# Designing a minibinder against a CHRD domain-containing protein

An exposed strand offers a binder backbone hydrogen bonds, but water already satisfies those groups well. The chemical problem is to replace that water profitably while also suiting a mixture of charged, polar and greasy side chains. Our target, a CHRD domain-containing protein from Pseudomonadota, presents such a surface to a 68-residue minibinder.

Target sequence: MDVSISRRAVMAFIGLACAGAMTLAQAAPVSFTVPLTGAQQVPPVQTSGNGTANISYDPDTRVVTWTITFSGLSGDATMAHFHGPAASGKNAPVKVWLSEKGAAVTSPVNGTATLSPADAKEFLAGEMYVNVHTKDHPAGEIRGQVVPPK

Starting binder: DSFDDQWDLYIDGKKVARVEFYVYKNEEGEVESVDSEIIFYDENPEYMKIFYEIYYELKELYKKGAFN

Modelled complex:
Amino acid sequence: MDVSISRRAVMAFIGLACAGAMTLAQAAPVSFTVPLTGAQQVPPVQTSGNGTANISYDPDTRVVTWTITFSGLSGDATMAHFHGPAASGKNAPVKVWLSEKGAAVTSPVNGTATLSPADAKEFLAGEMYVNVHTKDHPAGEIRGQVVPPK
Amino acid sequence: DSFDDQWDLYIDGKKVARVEFYVYKNEEGEVESVDSEIIFYDENPEYMKIFYEIYYELKELYKKGAFN
Repeated sequence: MDVSISRRAVMAFIGLACAGAMTLAQAAPVSFTVPLTGAQQVPPVQTSGNGTANISYDPDTRVVTWTITFSGLSGDATMAHFHGPAASGKNAPVKVWLSEKGAAVTSPVNGTATLSPADAKEFLAGEMYVNVHTKDHPAGEIRGQVVPPK
Repeated sequence: DSFDDQWDLYIDGKKVARVEFYVYKNEEGEVESVDSEIIFYDENPEYMKIFYEIYYELKELYKKGAFN
């Protein structure tokens, strides 16, 4: 069994694109809840921690808004993300930071982001999940699959 | 001054796990805290065990400033 570990530098990108004005047609934002549990981790995590992500998505703008509440974690939350693409039972990289990078993560965690077209496709397909990480569970302590209503 | 580092674990040429270290330094350049995010692409318990052994060694090195 050959084992190797390799280090990679992280690269930051800044991009700006302007699009022309579009129609006044509106679809109502879609709101839903995502239960967060240790049992949904892959592999499952034994924890008294639990939570809920309240998510609103505007299909005209691709703006997602969240409020994440949680309690009973093994210690302080360190970060929270959307990950994807993955169905339940699979793990995936970070797509969206739900908490402020480098800041204390306290319940409730509130925020908003505009999804890229590619990320919005994954989000609407139910291929993203919420993950809340702690010091003792750097792979995640509580998790929930993001499945927007049709 | 603060920085992020990524490490990928390969077993028999297959990427099985990743860690991202988020290293926060004070104004003097000393490491103040290290946060970590781990992804298991292969949830084989033996691979996870191997990864955690390496992970804890790396995390201590980051805390001590070995990668500054």

Nothing here was measured: every structure and outcome is a computed prediction.

The binder's first strand pairs with the target's N-terminal strand, while its other strands and helix meet nearby strands and loops. Each step makes one or more swaps in the binder and is compared with the best design so far.

## The third strand and its surroundings

Step 1 is D35L. The binder's Asp35, on its third strand, rests against the target's Thr78. The predicted binding call is a large loss, and the swap is dropped. The model can no longer place the binder reliably. Leucine is close to aspartate in size but has no charge or hydrogen-bonding groups, so polarity may matter here, although the contact with Thr78 hardly explains so large an effect.

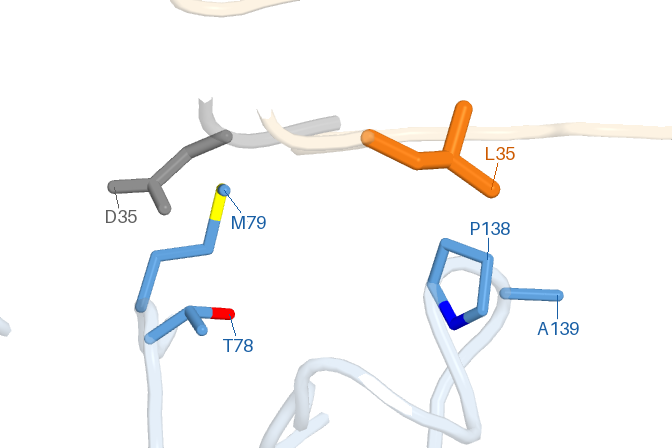
D35L, laid onto the earlier pose, near target Thr78, Met79, Pro138 and Ala139, with the old side chain gray, the new one orange and target residues blue. The close-ups each come from a single predicted structure, whose polar contacts are dashed; the description keeps to bonds found in a majority of the models.

Step 2 combines D35N with Y55F. Asp35 touches the target's Thr78, and Tyr55, in the binder's helix, lies against the target's Pro138. Checked computationally, the pair looks like a severe downgrade and is discarded. Again no dependable complex emerges. One swap removes a charge and the other a hydroxyl, and we cannot tell which does the damage.

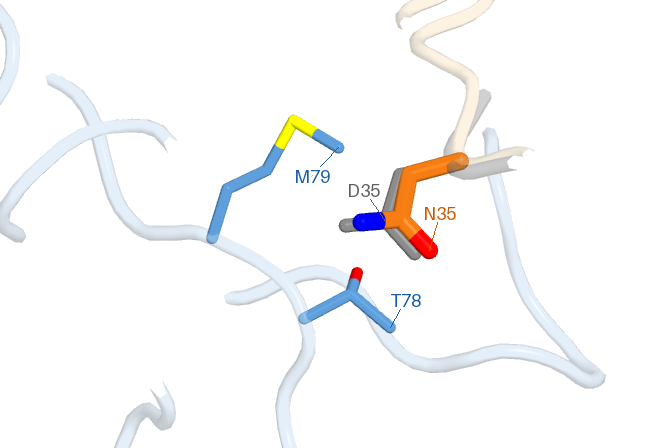
D35N, laid onto the earlier pose, near target Thr78 and Met79.

Step 3 pairs D35E with E43R. Asp35 meets the target's Thr78, while the binder's loop residue Glu43 contacts target Val42 and Pro43 and hydrogen-bonds to Asn91. Built into the best design so far, these swaps are predicted to loosen binding greatly, so neither stays. The binder's position becomes uncertain. Glutamate keeps the charge at 35 with a longer reach and arginine reverses the charge at 43; either could be responsible.

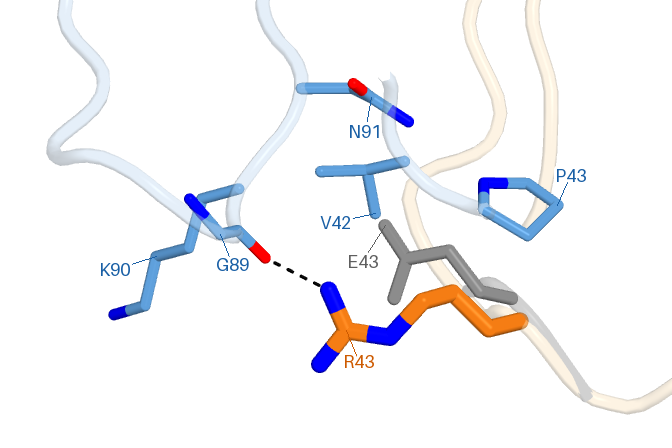
E43R near target Val42, Pro43, Gly89, Lys90 and Asn91.

## The paired strand and the binder's loops

Step 4 is W7D. The binder's Trp7, on its first strand, covers target Ile5, Ser6 and Arg7. Against the current baseline, predicted affinity falls sharply, and tryptophan stays. The model finds no convincing arrangement for the variant. Aspartate might seem a good partner for Arg7, but it probably cannot replace a broad ring that shields Ile5 and the arginine's hydrocarbon stem.

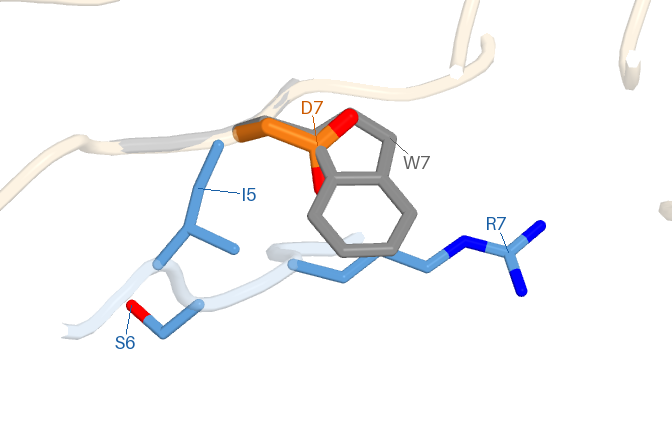
W7D, laid onto the earlier pose, near target Ile5, Ser6 and Arg7.

Step 5 is E43F, replacing the binder glutamate that touches target Val42 and Pro43 and hydrogen-bonds to Asn91. The predicted change in binding is an increase, and this becomes the best design so far. Phe43 keeps the contacts with Val42 and Pro43 but gives up the hydrogen bond. A nonpolar ring likely suits these greasy neighbors better than a carboxylate, which is costly to strip of water.

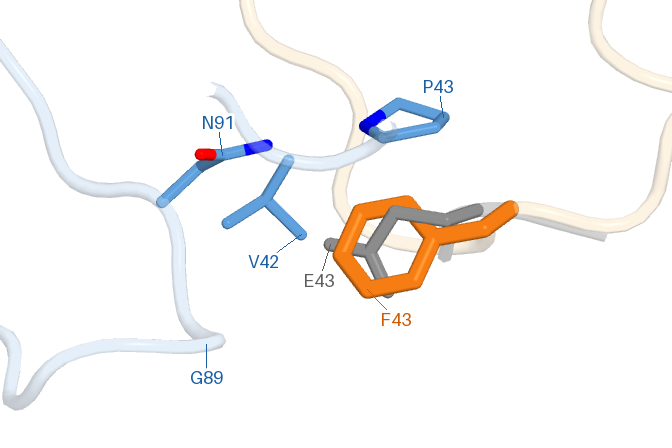
E43F near target Val42, Pro43, Gly89 and Asn91.

Step 6 is D12N. The binder's Asp12, in the loop after the first strand, touches target Met1 and hydrogen-bonds to the backbone of Asp2, close to that residue's negative charge. This binder is expected to bind about as strongly as the best design so far, and is not adopted. Asn12 preserves the contacts and removes the like-charge pairing, which suggests the repulsion costs little, perhaps because water screens it.

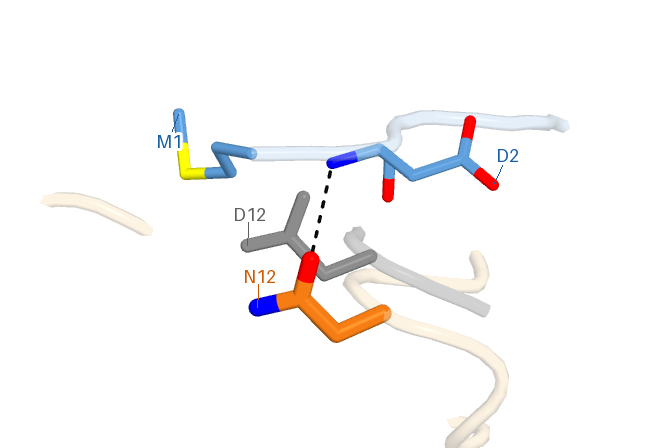
D12N near target Met1 and Asp2.

Step 7 joins D12N to I54L. Asp12 sits against target Met1 and Asp2, and the binder's helix residue Ile54 packs against target Ile5. The computed call is essentially no change, so both are left behind. Asn12 behaves as before, while Leu54 only grazes Ile5. Elsewhere, binder Gln6 gains contact with target Arg8, and binder Glu37 loses target Val94. Close packing from position 54 seems dispensable in this combination.

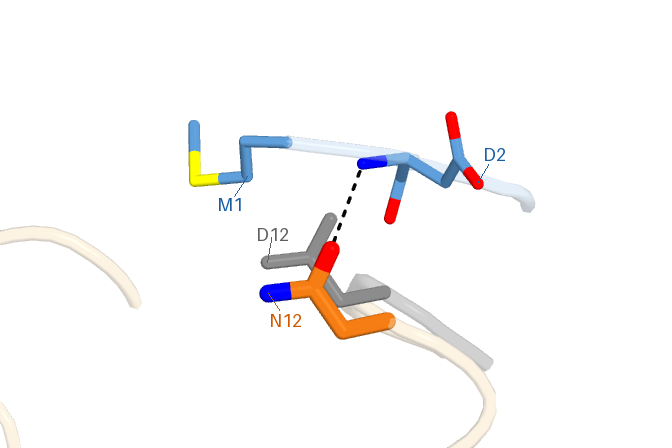
D12N near target Met1 and Asp2.

## The face around the target's Met79 and Pro138

Step 8 tries D35L again, now with Phe43 present. In this design the binder's Asp35 only brushes target Thr78 and Met79. In silico, the swap looks like a major downgrade and is rejected. Once more the binder has no trustworthy placement. Such light contacts do not explain the result; aspartate might instead support the binder's own structure.

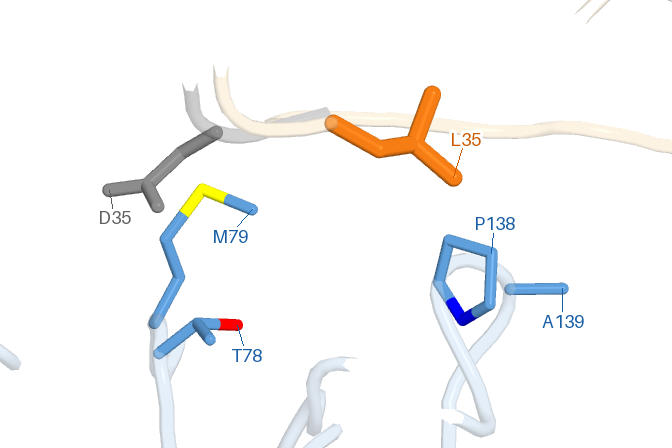
D35L, laid onto the earlier pose, near target Thr78, Met79, Pro138 and Ala139.

Step 9 is Y22E. The binder's Tyr22, on its second strand, nestles against target Met79, Trp97 and Lys101. Introduced into the best design so far, the swap loosens modelled binding drastically and is abandoned. No reliable binding geometry remains. Glutamate could in principle pair with the lysine, but losing the ring and putting a charge beside methionine and tryptophan probably costs far more.

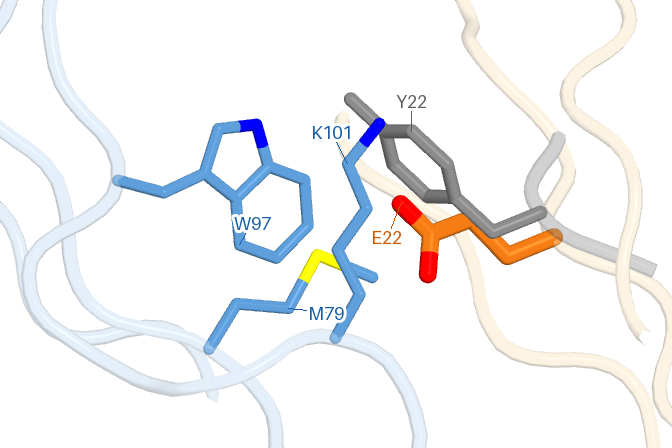
Y22E near target Met79, Trp97 and Lys101.

Step 10 is Y52R. The binder's helix residue Tyr52 lightly touches target Pro138 and Ala139. Relative to the baseline, the swap lowers predicted affinity, so tyrosine remains. Arg52 makes no lasting contact with the target, and binder Glu37 loses target Val94. A flexible, charged chain is plausibly a poorer cover than a ring for this small nonpolar patch.

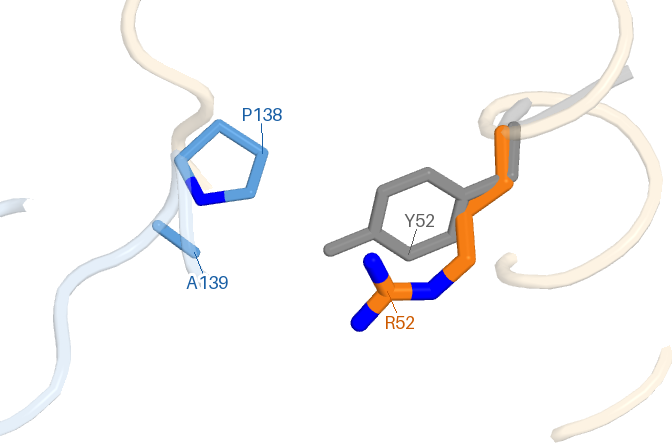
Y52R near target Pro138 and Ala139.

## Along the target's N-terminal strand

Step 11 is D12E, at the binder aspartate that touches target Met1 and bonds to the backbone of Asp2. The computed change in binding is negligible, and Asp12 is retained. Glu12 keeps those interactions and the like-charge pairing, while binder Ile11 picks up target Val3. Pairing through the main chain may explain why aspartate, asparagine and glutamate serve similarly here.

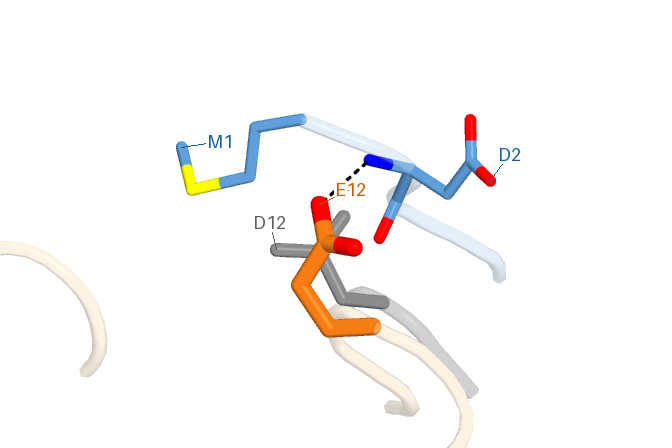
D12E near target Met1 and Asp2.

Step 12 combines Q6E and R18E. The binder's Gln6 pairs with the backbone of target Arg8 and touches Val10, while binder Arg18, on the second strand, holds a positive charge near that same arginine. This binder is predicted to bind more strongly and becomes the best design so far.

Both new glutamates form salt bridges with Arg8, and Glu6 also packs against it while keeping the backbone bond. Binder Leu9 gains target Ile5, and binder Glu37 loses Val94. Turning repulsion into attraction is the likely benefit, though neither swap is tested alone.

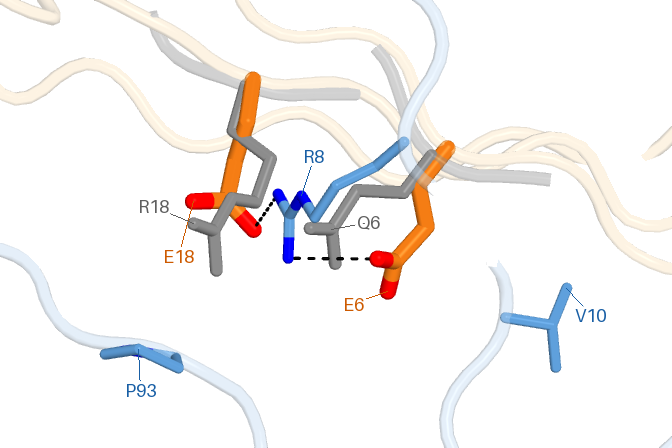
Q6E and R18E near target Arg8, Val10 and Pro93.

Step 13 makes W7Y and L9Y. The binder's Trp7 spans target Ile5, Ser6 and Arg7, and its Leu9 touches Ile5. The modelled call is little change, and the pair is not kept. Both tyrosines contact Ile5, and Tyr7 still reaches Arg7, though not Ser6. Binder Asp12, Glu37 and Phe67 lose their packing against target Met1, His133 and Arg7, respectively. Set beside W7D, this suggests that another aromatic ring can serve at position 7, at least alongside Tyr9.

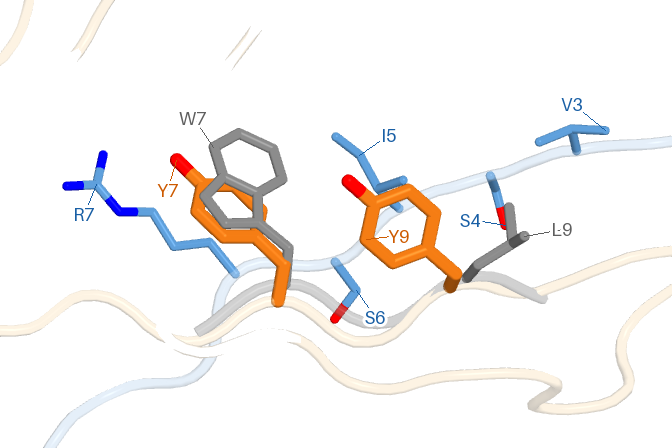
W7Y and L9Y near target Val3, Ser4, Ile5, Ser6 and Arg7.

## Position 36 and the strand pairing

Step 14 couples D12W with S36Y. The binder's Asp12 lies against target Met1 and Asp2, and its Ser36, on the third strand, skims target Met79 and Pro138. Checked in the model, this looks like a downgrade and is set aside.

Trp12 packs on Met1 and Asp2 and keeps the main-chain pairing, but loses the additional hydrogen bond to Asp2. Tyr36 presses against Pro138. Binder Ile11 and Tyr24 gain packing on target Val3 and Lys101, yet binder Trp7 loses Ser6, Leu9 loses Ile5, and the Glu18 salt bridge to Arg8 disappears. The added bulk may shift the binder, but we cannot blame either swap individually.

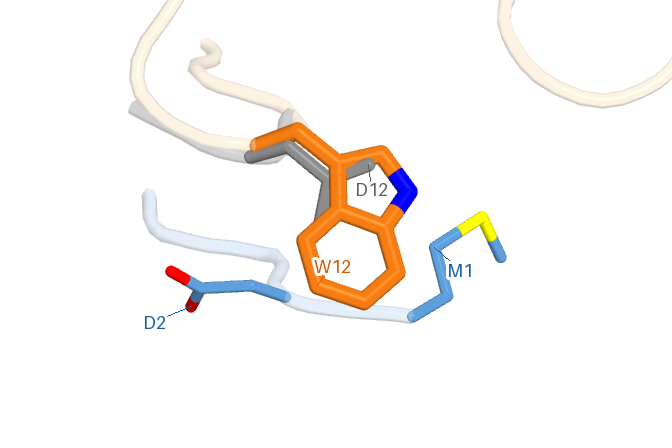
D12W near target Met1 and Asp2.

Step 15 is S36G, at the binder serine that skims target Met79 and Pro138. Placed in the best design so far, it is predicted to tighten binding and is carried forward. Gly36 touches those residues just as lightly. The differences lie elsewhere: binder Asp5, Tyr10 and Ile11 gain packing on target Arg7, Ser4 and Val3, while binder Asp12 loses Met1 and Phe43 loses a contact with Asn91. Removing the side chain may let the binder settle better, though the local contacts do not show why.

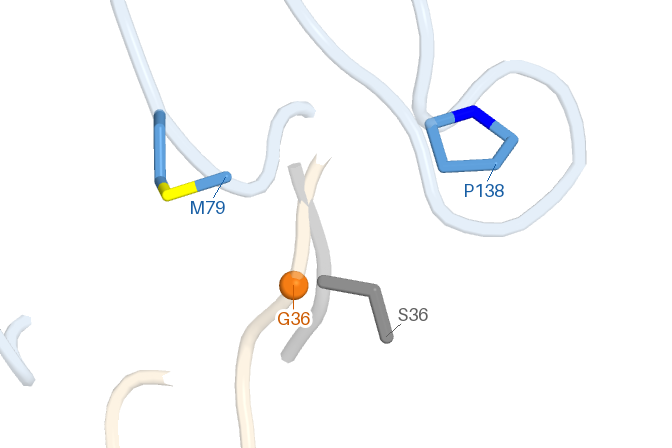
S36G near target Met79 and Pro138.

Step 16 is D8N. The binder's Asp8 pairs with the backbone of target Ser6, and both packs against and forms a salt bridge with Arg8. Predicted affinity stays near baseline, so the swap is not taken up. Asn8 keeps only the backbone pairing, and binder Asp5 loses its packing on target Arg7. The bridge may be redundant because Glu6 and Glu18 already attend to Arg8.

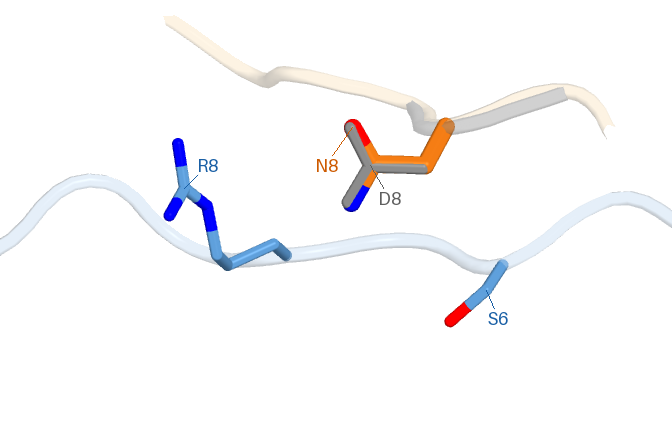
D8N near target Ser6 and Arg8.

## What this target wants from a binder

The best design overall comes from step 15 and carries Q6E, R18E, S36G and E43F. It is predicted to bind far better than the starting design, with a confidently modelled interface.

Final binder: DSFDDEWDLYIDGKKVAEVEFYVYKNEEGEVESVDGEIIFYDFNPEYMKIFYEIYYELKELYKKGAFN

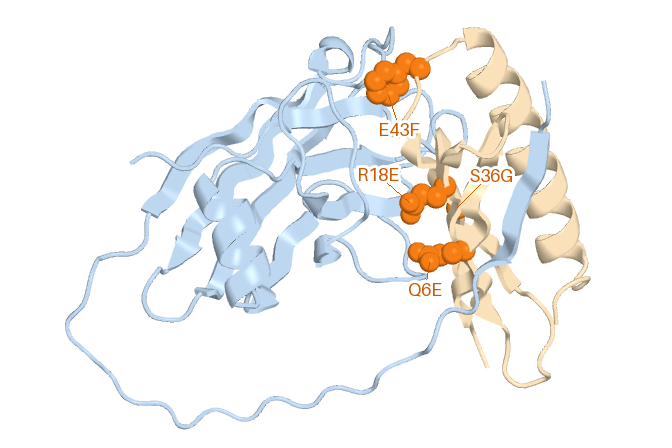
The final complex, with the target pale blue, the binder pale orange and side chains that differ from the start as orange spheres.

The predictions favor a binder that pairs its backbone with the target from Asp2 to Arg8, and with Pro138 through binder Ile38. They favor aromatic side chains at binder position 7, over target Ile5 and Arg7; at 22, against Met79, Trp97 and Lys101; at 43, on Val42 and Pro43; and at 52, beside Pro138. Near target Arg8 they favor glutamates at binder positions 6 and 18, taken together, while the charge at position 8 then appears optional.

On the binder's third strand, the predictions favor glycine at 36 and keeping aspartate at 35, although only leucine is tested alone there. Position 12 tolerates aspartate, asparagine or glutamate. They disfavor replacing the rings at 7, 22 or 52 with charged residues, even when an opposite charge lies nearby, and adding bulk at 12 and 36 together.